Researcher: What is the target?

Modeller: A putative pterin-4-alpha-carbinolamine dehydratase, or possibly one domain of it. The site spans a helical face, a neighbouring strand and adjoining loops.

Researcher: The target sequence is: MSGILAPEELTEALKRLPGWSGDGEGIERTAELPGFATAIAVVDRVAAIAEQLDHHPDIDIRWRTLTFRCSTHSAGGVTARDLDLAARIEEVLAGVS

The starting binder, a 92-residue minibinder, is: DDDDKRRKFDVTVRDGDGKEATLTIELDDDNKIRITRIRNGGLAIALAFLRAVLRLLAAGMSLEDAIKEAADRLGFAILNVSSSEPELEFDD

The predicted pose of the binder on its target:
Amino acid sequence: MSGILAPEELTEALKRLPGWSGDGEGIERTAELPGFATAIAVVDRVAAIAEQLDHHPDIDIRWRTLTFRCSTHSAGGVTARDLDLAARIEEVLAGVS
Amino acid sequence: DDDDKRRKFDVTVRDGDGKEATLTIELDDDNKIRITRIRNGGLAIALAFLRAVLRLLAAGMSLEDAIKEAADRLGFAILNVSSSEPELEFDD
């Protein structure tokens, strides 16, 4: 097995990640920040986390609205690494006002 | 405005350590970022590059020139840069 979460595991994990949605191929989270400068600061903090984890999200920036998309391409789907990254992204988002 | 397609670029850069990033950078009619997509790896270098591009845009440089100048200032190699196919302009 390549570490891809079973559908039941993903469903349970997403209950603990409110705002995240998706399926076994990928999960995503969209957040609107108070302004563009805050949005860029969030991306900067996420970049540091991604380097620490050696695991990176795709990011779409539209003004002050960010969409993070997480998947483990080498495994062909969502793994525990994606859940760990998503939880870290939520900590960053919770830390901004 | 016959140069609207010069407002959206796909660019791939590589830093001195060989880390690569691919960005799509698009400006609206007021030279503000409407959409920037950062894909696969290289998030830190992509953000450094984007910040440099934004500073050069604020200084009055065109997007095409800002991309080239930002890469030069950061010591990044441009592996690929192209204007994207024309799209309909976004409505406000």

What do the outcomes rest on?

Modeller: Every structure is predicted, and every verdict on binding is computed from its interface rather than measured.

Researcher: What does the binder gain or lose with lysine in place of Arg51 and tyrosine in place of Phe90?

Modeller: The pair is predicted to improve binding and becomes the working design. The starting binder has no reliable placement, whereas Lys51, on the binder's second helix, now forms a salt bridge with target Asp44. Tyr90, in a loop, makes no lasting contact. Lysine is the more obvious contributor, but neither substitution is isolated.

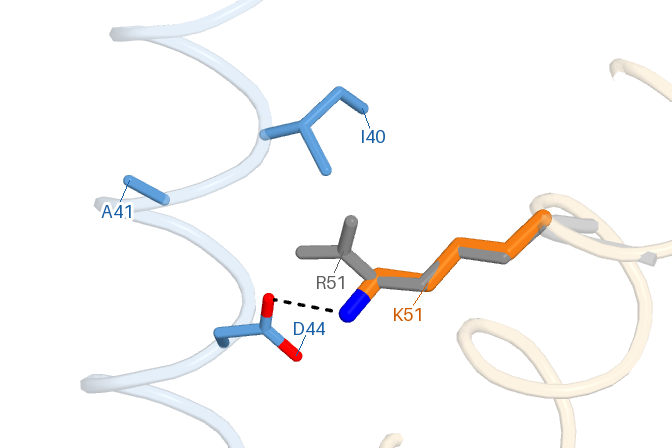
Lysine in place of Arg51 near target Ile40, Ala41 and Asp44, with the old side chain gray, the new one orange and target residues blue. These views use one predicted model apiece and draw its polar contacts as dashes; only those that persist from model to model count as bonds in the text.

Researcher: And valine in place of Thr36, on the binder's third strand?

Modeller: A large predicted gain, which is carried forward. Threonine only grazes target residues 59 to 61. Valine packs against target Ile61, and their backbones hydrogen-bond. Exchanging a hydroxyl for a methyl probably suits that hydrophobic neighbour and helps the strands pair. Binder Ile35 also gains packing on target Asp60, and binder Arg39 bonds to the backbone of target Ile59, although binder Lys32 leaves target Trp63 and binder Arg37 nears the like-charged target Arg62.

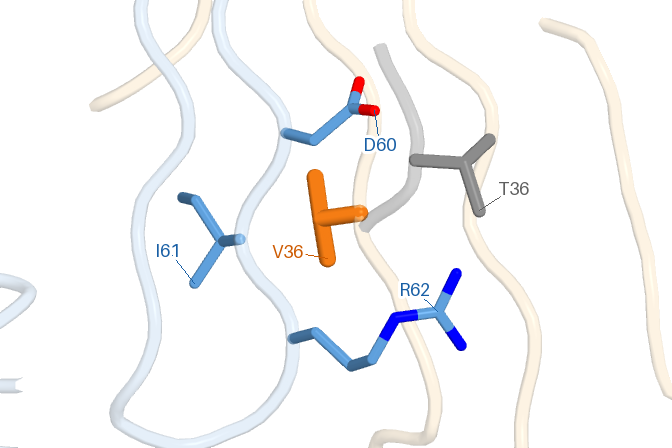
Valine in place of Thr36, with target Asp60, Ile61 and Arg62.

Researcher: How about methionine in place of Leu43 and lysine in place of Leu47, both on the second helix?

Modeller: Together they are predicted to impair binding severely. Binder Leu43 packs on target Val46, Ala47, Pro57 and Ile59, with a backbone hydrogen bond to His56, while binder Leu47 rests on target Val43 and Asp44. The new design has no dependable pose. A charge in this largely hydrophobic patch may be costly, though methionine could share the blame.

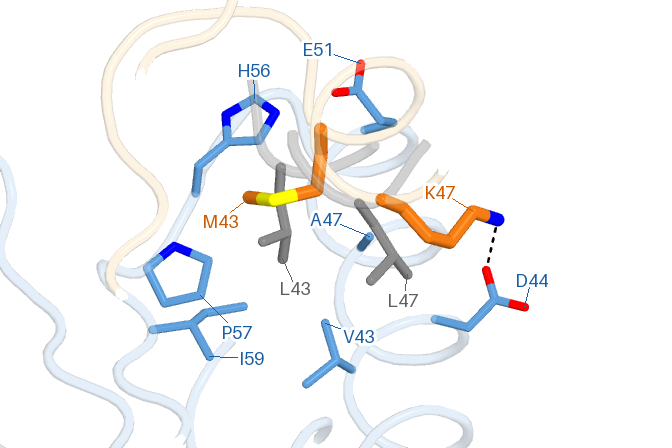
Methionine in place of Leu43 and lysine in place of Leu47, with target Val43, Asp44, Ala47, His56, Pro57 and Ile59.

Researcher: What does isoleucine in place of Leu54 do, further along that helix?

Modeller: It brings a large predicted loss. Both side chains pack on target Phe36, while binder Ile35 loses its packing on target Asp60. These contacts do little to explain so big a drop.

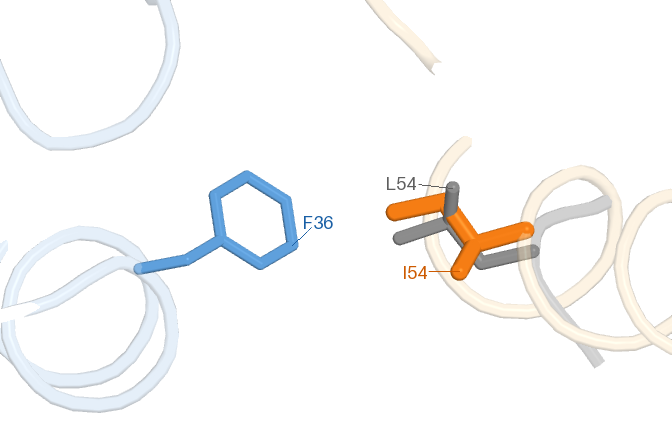
Isoleucine in place of Leu54, with target Phe36.

Researcher: Tyrosine in place of Val36?

Modeller: That is predicted to impair binding greatly. Valine packs on target Ile61 and pairs with its backbone, but with tyrosine the binder cannot be placed confidently. The ring is probably too bulky to let the strands meet.

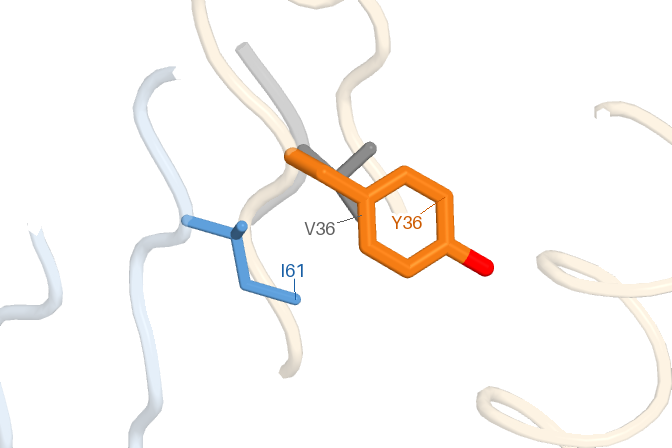
Tyrosine in place of Val36, with target Ile61.

Researcher: What about isoleucine in place of Arg34, on the third strand, with phenylalanine in place of Gly42, in a loop?

Modeller: The predicted loss is large. Isoleucine removes a like-charge approach to target Arg62 but only brushes Ile61, Arg62 and Trp63. Phenylalanine, like the glycine, hardly reaches target His56, and merely skims Glu51. Binder Ile35 and Arg39 lose their packing and salt bridge, respectively, with target Asp60. That may outweigh any relief from repulsion, including Arg39's with target Arg69.

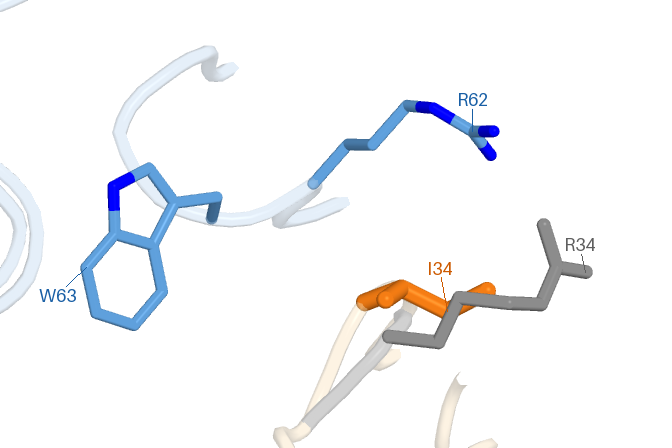
Isoleucine in place of Arg34, with target Arg62 and Trp63.

Researcher: And glycine in place of Ala44 with phenylalanine in place of Leu54?

Modeller: This design is predicted to impair binding substantially. Binder Ala44 packs on target Glu51, and glycine all but loses that contact. Phenylalanine keeps target Phe36 and adds Ile40. Glycine may loosen the helix, or the ring may fit poorly, but the two effects cannot be separated.

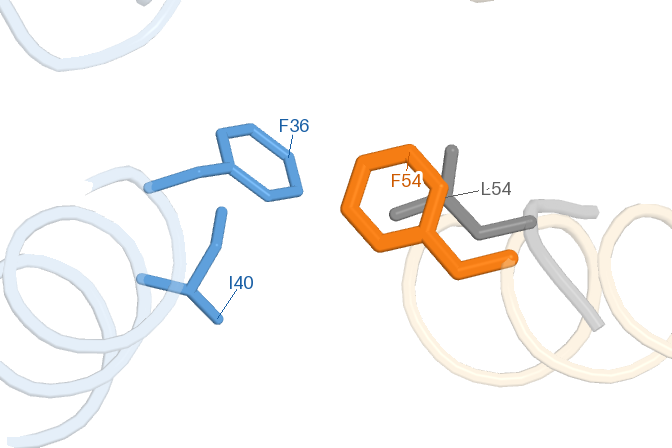
Phenylalanine in place of Leu54, with target Phe36 and Ile40.

Researcher: How does tyrosine in place of Arg34 fare with phenylalanine in place of Leu47?

Modeller: The result is a heavy predicted loss. The working design has Arg34 near target Arg62 and Leu47 against target Val43 and Asp44, whereas this one finds no convincing pose. Crowding by either ring is plausible.

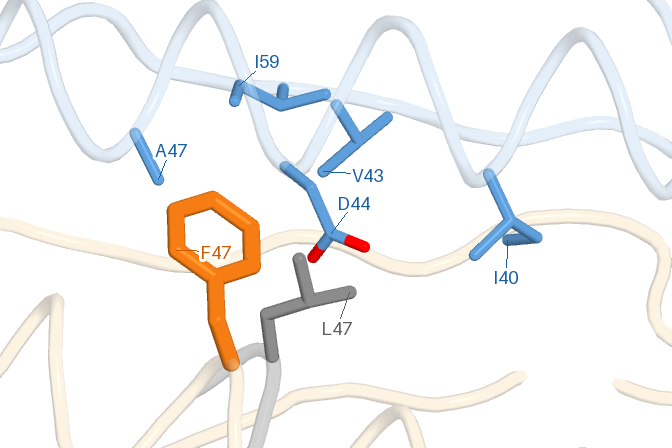
Phenylalanine in place of Leu47, with target Ile40, Val43, Asp44, Ala47 and Ile59.

Researcher: Aspartate in place of Leu50, on the second helix?

Modeller: It is predicted to impair binding sharply. Leucine has only glancing contact with target Ile40 and Ile61, yet aspartate leaves the pose uncertain. A carboxylate probably sits badly beside those hydrophobic residues, or disturbs the binder's own packing.

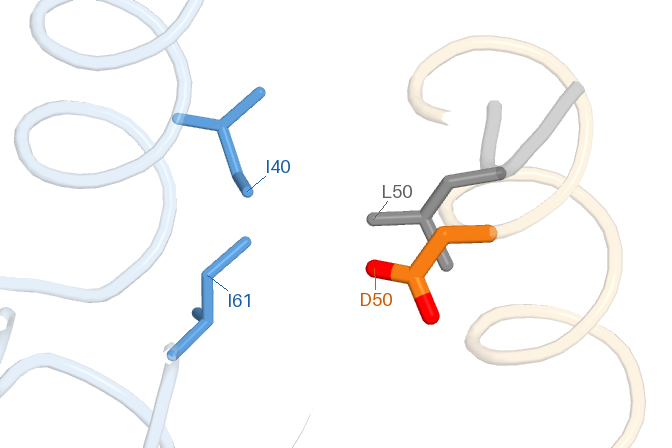
Aspartate in place of Leu50, with target Ile40 and Ile61.

Researcher: What happens with tryptophan in place of Leu54?

Modeller: A large predicted loss. Tryptophan extends the packing from target Phe36 to Ala37 and Ile40, and binder Arg34 gains a backbone hydrogen bond with target Trp63. However, binder Ile35 comes off target Asp60, as it does with isoleucine at 54. Changes here may shift the strand, so touching more of the target need not help.

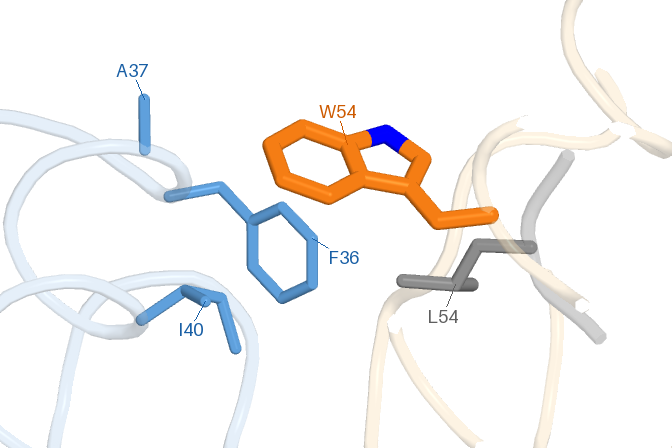
Tryptophan in place of Leu54, with target Phe36, Ala37 and Ile40.

Researcher: And valine in place of Leu43 with asparagine in place of Lys51?

Modeller: They are predicted to impair binding. Valine keeps target Ala47 and Ile59 but gives up Val46, Pro57 and the bond to His56. Asparagine, short and neutral, forfeits the salt bridge with target Asp44 and only grazes Ile40. Either change could account for it.

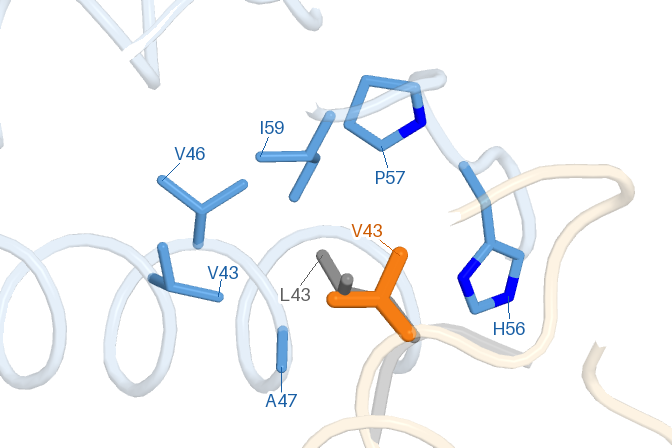
Valine in place of Leu43, with target Val43, Val46, Ala47, His56, Pro57 and Ile59.

Researcher: What of tyrosine in place of Arg39 with arginine in place of Lys51?

Modeller: The predicted loss is severe, and no reliable pose remains. Binder Arg39, on the third strand, packs on target Asp58, bonds to the Ile59 backbone and forms a salt bridge with Asp60, despite lying near Arg69. Tyrosine cannot supply that charge. Arginine at 51 could in principle keep lysine's bridge to target Asp44, but the unplaced starting binder has it too, so both substitutions are suspect.

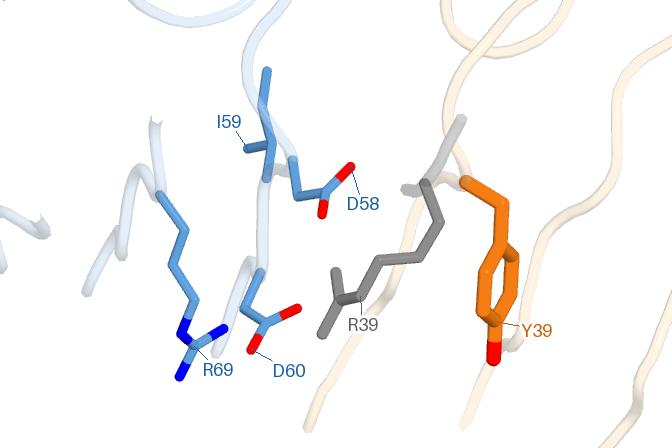
Tyrosine in place of Arg39, with target Asp58, Ile59, Asp60 and Arg69.

Researcher: Threonine in place of Leu43 and valine in place of Leu47?

Modeller: This pair is predicted to improve binding and joins the working design. Threonine retains packing only on target Ala47 and hydrogen-bonds to His56. Valine keeps target Val43 and Asp44 and adds Ala47. Binder Arg39 gains a salt bridge with target Asp58, and binder Leu54 reaches target Ile40, while binder Arg37 loses its bridge to target Asp60. The smaller pair may let the helix settle closer, though neither earns the credit alone.

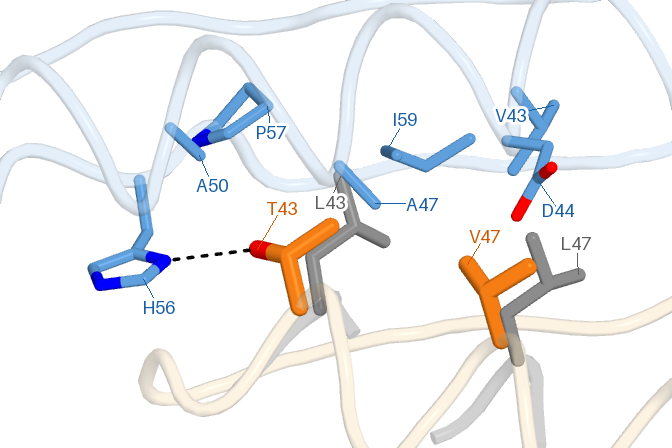
Threonine in place of Leu43 and valine in place of Leu47, with target Val43, Asp44, Ala47 and His56.

Researcher: In that background, what does isoleucine in place of Leu54 do?

Modeller: Predicted binding is essentially unchanged, and leucine stays. Both pack on target Phe36 and Ile40. The earlier penalty therefore seems to depend on the rest of the helix.

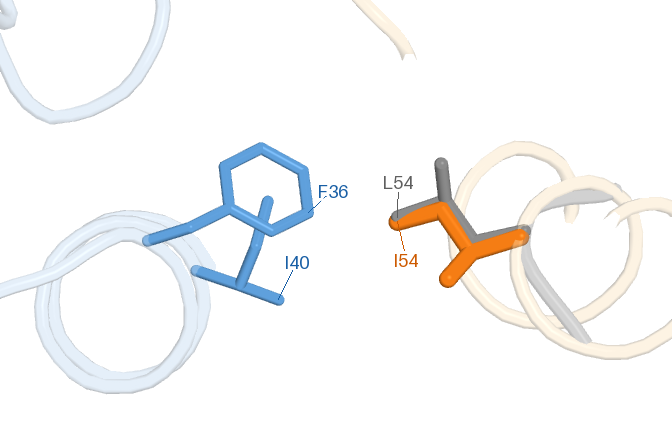
Isoleucine in place of Leu54, with target Phe36 and Ile40.

Researcher: And valine in place of Ile35, on the third strand?

Modeller: There is no clear predicted gain or loss, so isoleucine remains. Either packs on target Arg62, suggesting the extra carbon adds little.

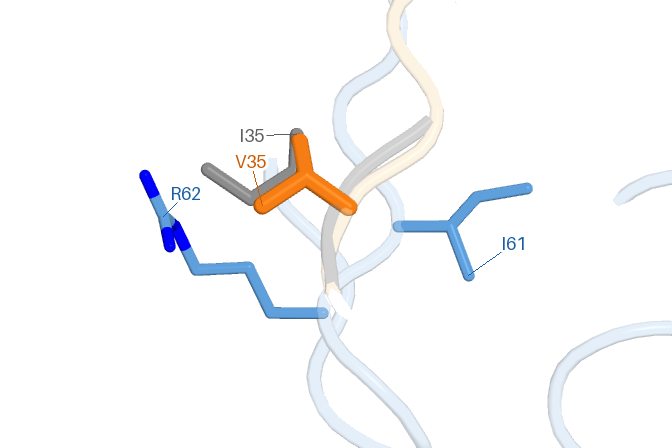
Valine in place of Ile35, with target Ile61 and Arg62.

Researcher: What if valine in place of Ile35 comes with threonine in place of Gly41?

Modeller: That is predicted to impair binding strongly. Valine still packs on target Arg62 and is neutral alone, which points to threonine. Both it and glycine scarcely contact target His56, so the binder's loop may need a backbone shape that glycine allows.

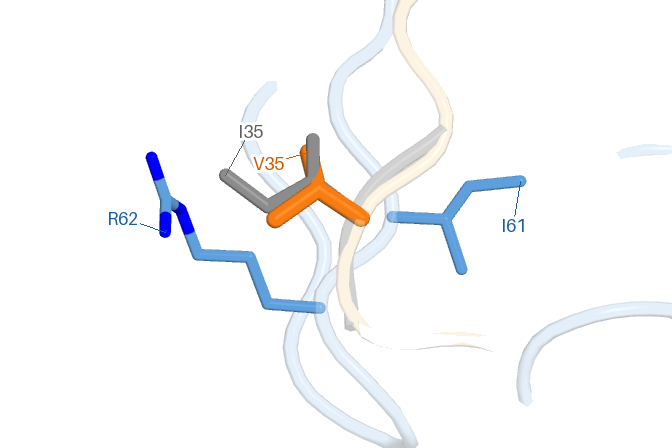
Valine in place of Ile35, with target Ile61 and Arg62.

Researcher: Which design comes out best overall?

Modeller: The one carrying Val36, Thr43, Val47, Lys51 and Tyr90, with a confidently modelled interface and a large predicted gain over the start.

Its sequence is: DDDDKRRKFDVTVRDGDGKEATLTIELDDDNKIRIVRIRNGGTAIAVAFLKAVLRLLAAGMSLEDAIKEAADRLGFAILNVSSSEPELEYDD

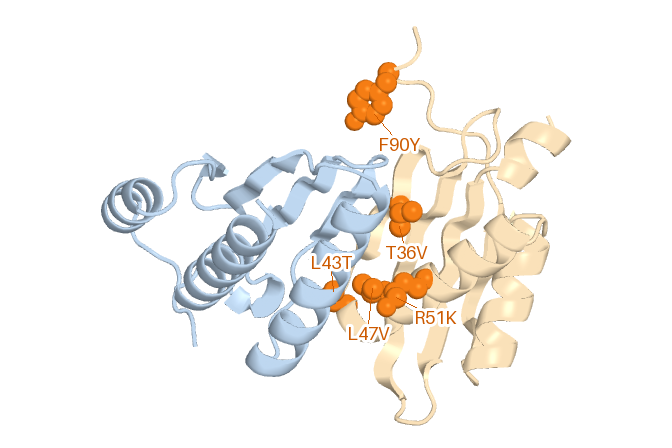
The whole final complex, with the target pale blue, the binder pale orange and side chains that differ from the start as orange spheres.

Researcher: So what does this target want from a binder?

Modeller: The predictions favor a strand and a helix working together. On the strand, binder Val36 and Ile38 pair with the backbones of target Ile61 and Ile59. Position 36 suits a small hydrophobe, 35 takes isoleucine or valine against target Arg62, and Arg39 supplies positive charge for target Asp58 and Asp60.

On the helix, they favor compact Thr43 and Val47 by target His56, Ala47 and Val43, and a medium aliphatic residue at 54 against target Phe36 and Ile40. Binder Lys51 bridges to target Asp44, while binder Ala44 and Lys19 meet target Glu51.

They argue against tyrosine at binder position 36, aspartate at 50, tryptophan at 54 and threonine at 41. Bulk or charge at 47 and removing the positive charge at 39 or 51 also look risky, though that evidence comes only from paired substitutions.